# An antibody Fv against a DUF7674 protein

Our target was a DUF7674 domain-containing protein from Bacillota, or possibly one domain of it. The site was largely helical, mixing acidic side chains with tyrosines and an arginine. Every structure and binding effect described here was computed, not measured.

Target sequence: MSKKSEEFFRIMLDFLPSAEDEYRESIEYYGEVLETIIIERVFMPKIIKLLSEEKNINLLESIFKYFEEVSTDKDVHLKSIFSTTVLEVLGNDRLILGTAQKYMGTKTIRLQIEADRALGRI

Starting Fv: VH: QVQLVESGPALVKPTQTLTLTCSFSGFSLNSYYDGISWIRQPPGKALEWLALIEYRNVKIYSSSLKTRLTISKDTSKSQVVLTMTNMDPVDTATYYCARNNHEISAFDPNFDLWGRGTLVTVSS VL: QPVLTQPPSASGTPGQRVTISCSGSSSNFGKGGVSWYQQVPGTAPKLLIYGKGERASGVPDRFSGSKSATSASLAISGLQSEDEADYYCAALDKSRPAQQVFGGGTKLTVL

Numbering runs sequentially along each chain. Binder residues carry VH or VL; unprefixed residues are the target's.

At the start, VH F107 lay against E25, S26, Y29, Y30, R41 and V42. VH R56 formed salt bridges with E40 and E88, while VH Y32 packed on both and on V89. Each round was built on, and compared with, the best design so far, the current lead.

## The surface around Y29

Our calculations indicated that VH H102Y, VH I104E and VL F29I together favored complex formation, and they were kept. The histidine in CDR-H3 had only packed on R41; the longer tyrosine also packed on and hydrogen-bonded to Y29, plausibly explaining the gain. The other two positions made no steady contact, and VL Q100 lost its bond to Y29.

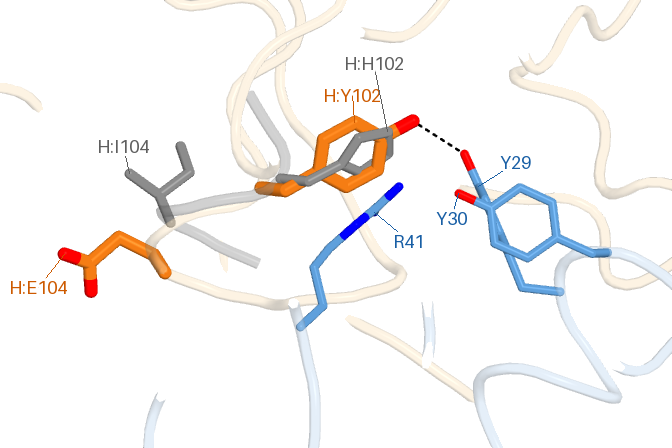
VH H102Y and VH I104E near Y29, Y30 and R41, with old side chains gray, new ones orange and target residues blue. These views use one predicted model apiece and draw its polar contacts as dashes; a bond that most other predictions lack is treated as absent in the text.

VL G32Y with VL K94Q improved predicted binding, giving a new lead. The CDR-L1 tyrosine just grazed E28, while the CDR-L3 glutamine gave up the lysine's packing there. VH Y33 gained contact with R41, so the benefit may have been indirect.

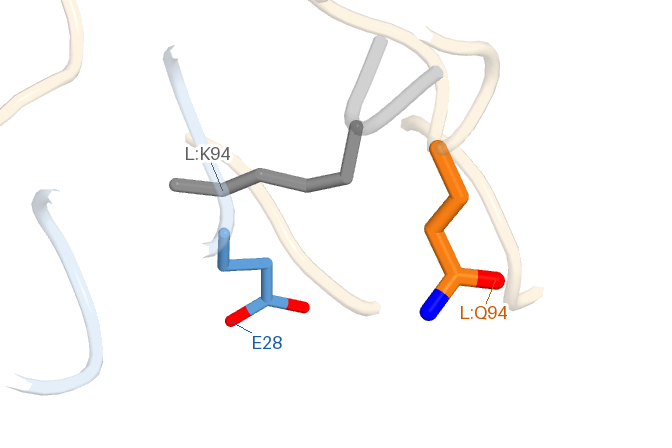
VL K94Q beside E28.

## The heavy-chain loops, from Y30 to E88

VH R56K with VH I60Y, both in CDR-H2, was predicted to reduce affinity sharply, and was dropped. No reliable complex emerged. The arginine had bridged E40 and E88 and bonded to the T84 backbone, and the isoleucine had packed on Y30. Losing the branched guanidinium or crowding Y30 could each have been responsible.

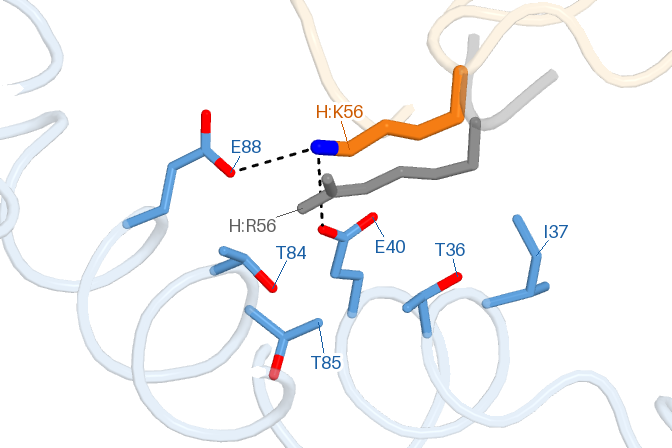
VH R56K among I37, E40, T84 and E88.

With VH S105G and VH A106S, the Fv was expected to bind better, and both stayed. The glycine brushed E22 and E25, the new serine's backbone hydrogen-bonded to R41, and VH E104 reached P45. Perhaps glycine's flexibility let CDR-H3 settle closer.

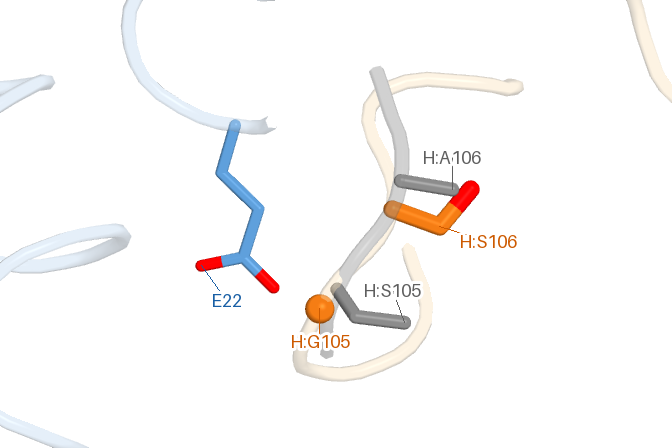
VH S105G and VH A106S near E22.

Next came VH Y32D, VH I60V and VH Y102R. What followed was a large predicted impairment, so the lead stood. The CDR-H1 aspartate paired with R41 but abandoned the tyrosine's packing on E40 and V89. Valine lost Y29, as did the arginine, which also placed a positive charge beside R41. Lost packing and repulsion apparently outweighed the added salt bridge.

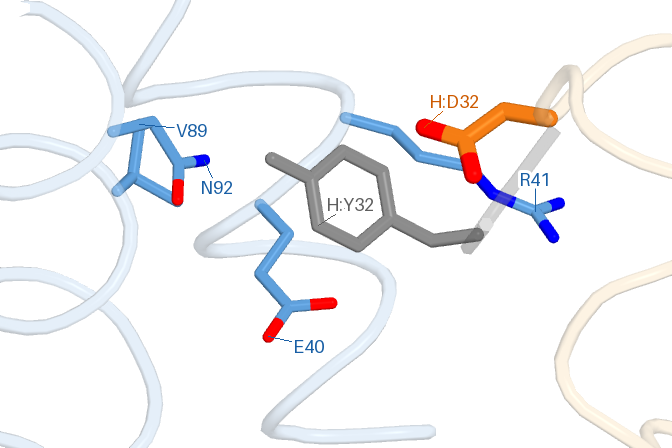
VH Y32D near E40, R41 and V89.

Our calculations indicated that VH Y32N, VH S106A and VH F107M strongly disfavored complex formation, and we discarded them. The model could not place the Fv with confidence. Two well-packed aromatic rings had gone at once, along with the serine whose backbone had held R41.

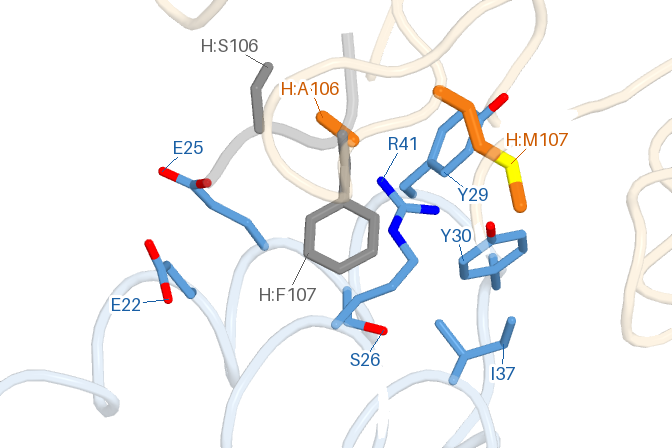
VH F107M and VH S106A, overlaid on the earlier pose, near Y29, Y30 and R41.

VH R56K with VH F107I greatly weakened predicted binding and was also rejected. Again there was no dependable binding mode. Isoleucine is hydrophobic, but probably could not cover the surface that phenylalanine spanned from E25 to V42; the lysine was an equally possible culprit.

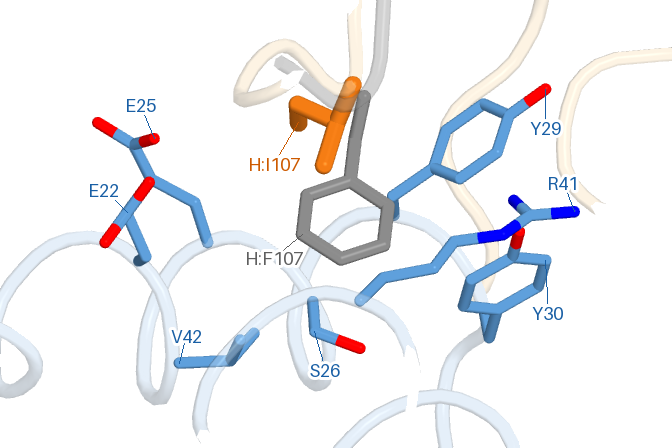
VH F107I among Y29, Y30, R41 and V42.

## The edges of the site

VH Y33A, VH V58T and VL K31L were predicted to reduce affinity, and were left behind. Alanine scarcely reached R41, where tyrosine had packed. The more polar threonine kept Y30 and L34 but lost I37, and leucine could not replace the lysine's salt bridge to E28.

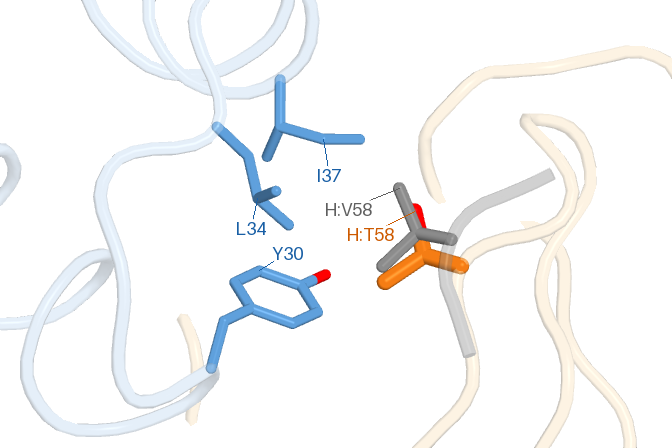
VH V58T beside Y30, L34 and I37.

With VH D34L, VH N100T and VL R96S, the Fv was expected to bind better, and this became the current lead. Neither VH position made steady contact before or after, and the serine lost the arginine's bond to the G31 backbone. VH Y32 traded V89 for T36 and I37, while VH R56 let go of E40. These contacts offered no clear explanation.

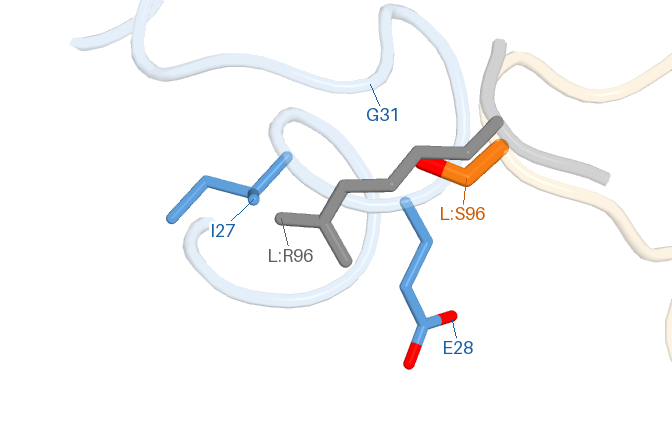
VL R96S near I27, E28 and G31.

## The charged patch and the neighboring tyrosines

We then saw VH R56K combined with VH Y102E. The result was a severe predicted impairment, and neither was kept. On paper it looked attractive: lysine bridged E40 and E88, where arginine now held only E88, and glutamate retained Y29 while pairing with R41. But the ring's packing on R41 was gone, and VH F107 lost I37. Charge pairing seemed a poor substitute for close fit.

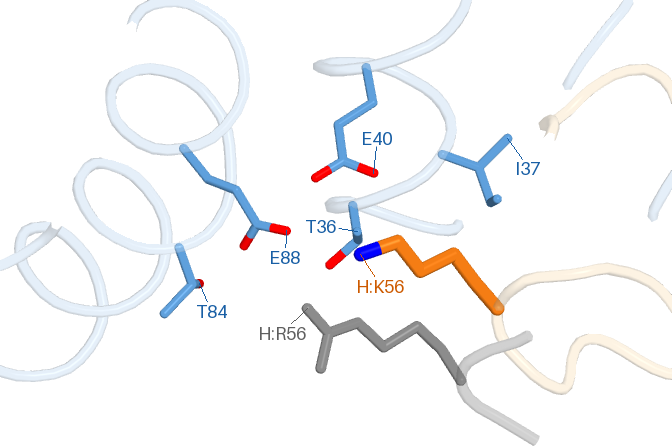
VH R56K near E40, T84 and E88.

Our calculations indicated that VH Y32W, VH P109K and VL S95H strongly disfavored complex formation, leaving the lead unchanged. Tryptophan retained R41 but lost T36, I37 and E40, perhaps being too bulky. The lysine exchanged proline's packing on Y29 for a hydrogen bond, and histidine, like serine, only skimmed E28. CDR-H3 also lost P45 and its backbone bond to R41.

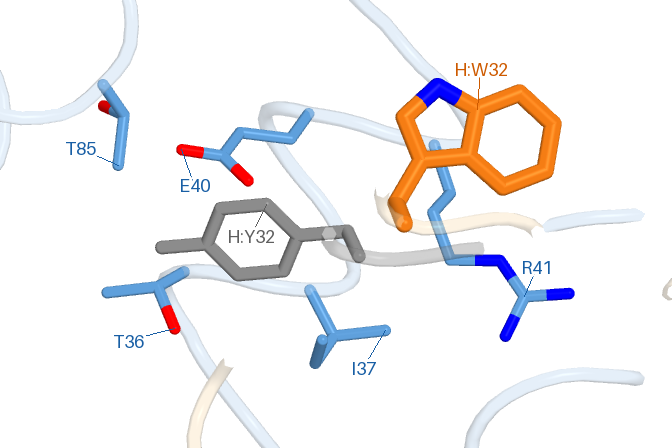
VH Y32W near T36, I37, E40 and R41.

VH P109K with VL K31H weakened predicted binding and was set aside. Lysine again hydrogen-bonded to Y29, while histidine reduced the E28 salt bridge to a hydrogen bond. VH D108 came close to the like-charged E25, possibly because the rigid proline no longer restrained CDR-H3.

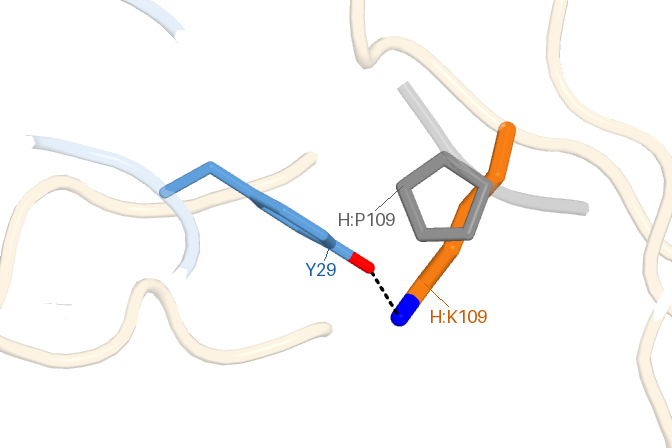
VH P109K beside Y29.

VH E54V with VL P97L was predicted to reduce affinity drastically, and went no further. No trustworthy complex was found. Both original residues had packed on Y30, and the CDR-H2 glutamate had supplied a hydrogen bond that valine's side chain cannot make.

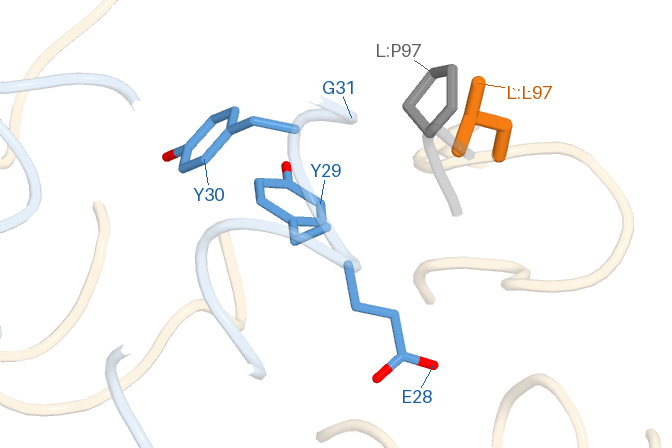
VL P97L near Y29, Y30 and G31.

With VH L52G and VH F107L, the Fv was expected to bind far worse, so the lead held. The docking was again uncertain. VH L52 had hardly met Y29, though glycine might have loosened CDR-H2. Like the earlier replacements for VH F107, leucine lacked a flat ring, but none was tested alone.

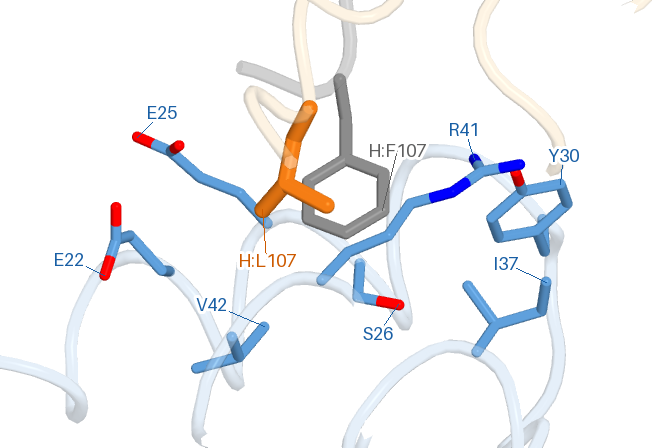
VH F107L among Y30, I37, R41 and V42.

The next round introduced VH Y33D and VH E54I. A large predicted impairment followed, and both were dropped. Aspartate lost the tyrosine's contact with R41 despite its complementary charge. Isoleucine still packed on Y30 but could not hydrogen-bond, suggesting that this position needed a polar tip.

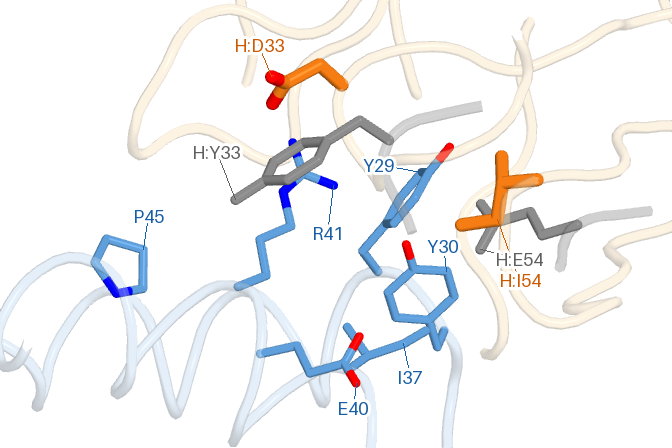
VH E54I and VH Y33D near Y30, I37 and R41.

## CDR-H1 and CDR-L3

Our calculations indicated that VH S31N with VL D93Q favored complex formation, and both joined the lead. Neither position steadily touched the target, before or after. However, VH Y55 gained a hydrogen bond to E88, VH R56 recovered E40, and VH Y32 moved from T36 and I37 back to V89. The effect was presumably indirect.

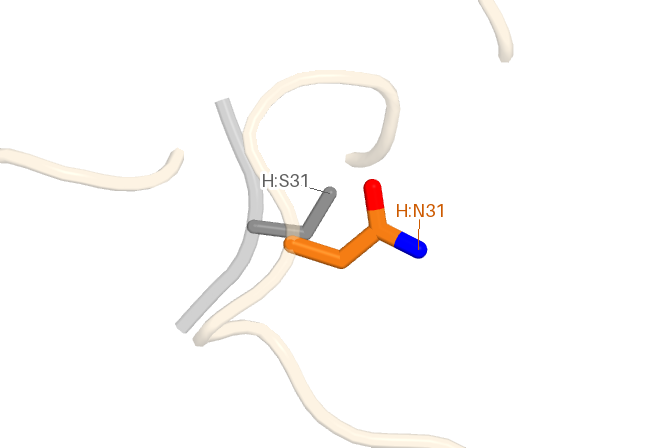
VH S31N, with no target residue close enough to draw.

VH G105S, VL P97W and VL A98Y greatly weakened predicted binding and were not retained. The pose shifted. Tryptophan spread over the patch VH F107 had occupied, tyrosine left the alanine's Y29 contacts for R41, and serine moved from E22 and E25 toward K49 and S52. VH Y32 and VH Y33 lost their packing on R41, and VH E54 its bond to Y30. The large CDR-L3 rings probably displaced the original arrangement.

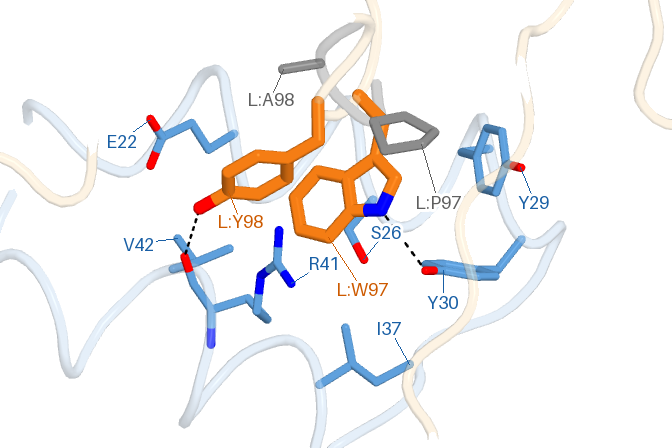
VL P97W and VL A98Y near Y29, Y30 and R41, with the old binder overlaid on the new pose.

## What this target wants

The best design was the lead completed by VH S31N and VL D93Q. It had a confidently modelled interface and was predicted to bind far better than the start.

Final Fv: VH: QVQLVESGPALVKPTQTLTLTCSFSGFSLNNYYLGISWIRQPPGKALEWLALIEYRNVKIYSSSLKTRLTISKDTSKSQVVLTMTNMDPVDTATYYCARTNYEEGSFDPNFDLWGRGTLVTVSS VL: QPVLTQPPSASGTPGQRVTISCSGSSSNIGKYGVSWYQQVPGTAPKLLIYGKGERASGVPDRFSGSKSATSASLAISGLQSEDEADYYCAALQQSSPAQQVFGGGTKLTVL

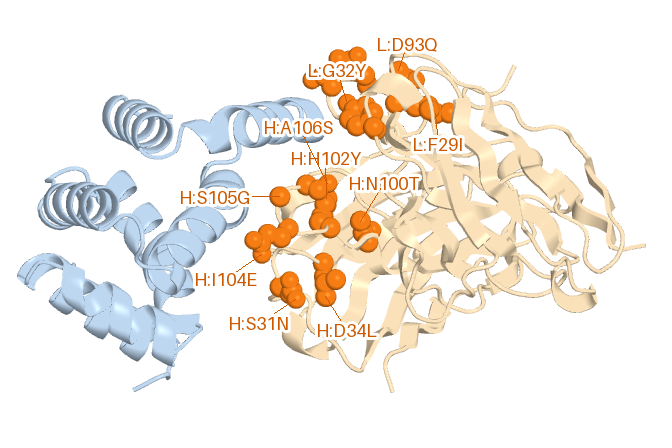
The final complex, target pale blue and binder pale orange, with side chains changed from the start as orange spheres.

Mutations always came in groups, so individual preferences remain inferences. The predictions favored aromatic packing around Y29, Y30 and R41: phenylalanine at VH 107, and tyrosines at VH 32, 33 and 102. They favored arginine at VH 56 for E40 and E88, glutamate at VH 54 for Y30, and lysine at VL 31 for E28. Compact hydrophobic residues suited VH 58, 60 and 109, and glycine and serine suited VH 105 and 106.

They argued against trading those rings for charges or aliphatic chains, even where a salt bridge formed, and against extra bulk at VH 32 or VL 97 and 98. Predicted gains came with the central packing preserved and the surrounding loops adjusted, often at positions with no steady target contact.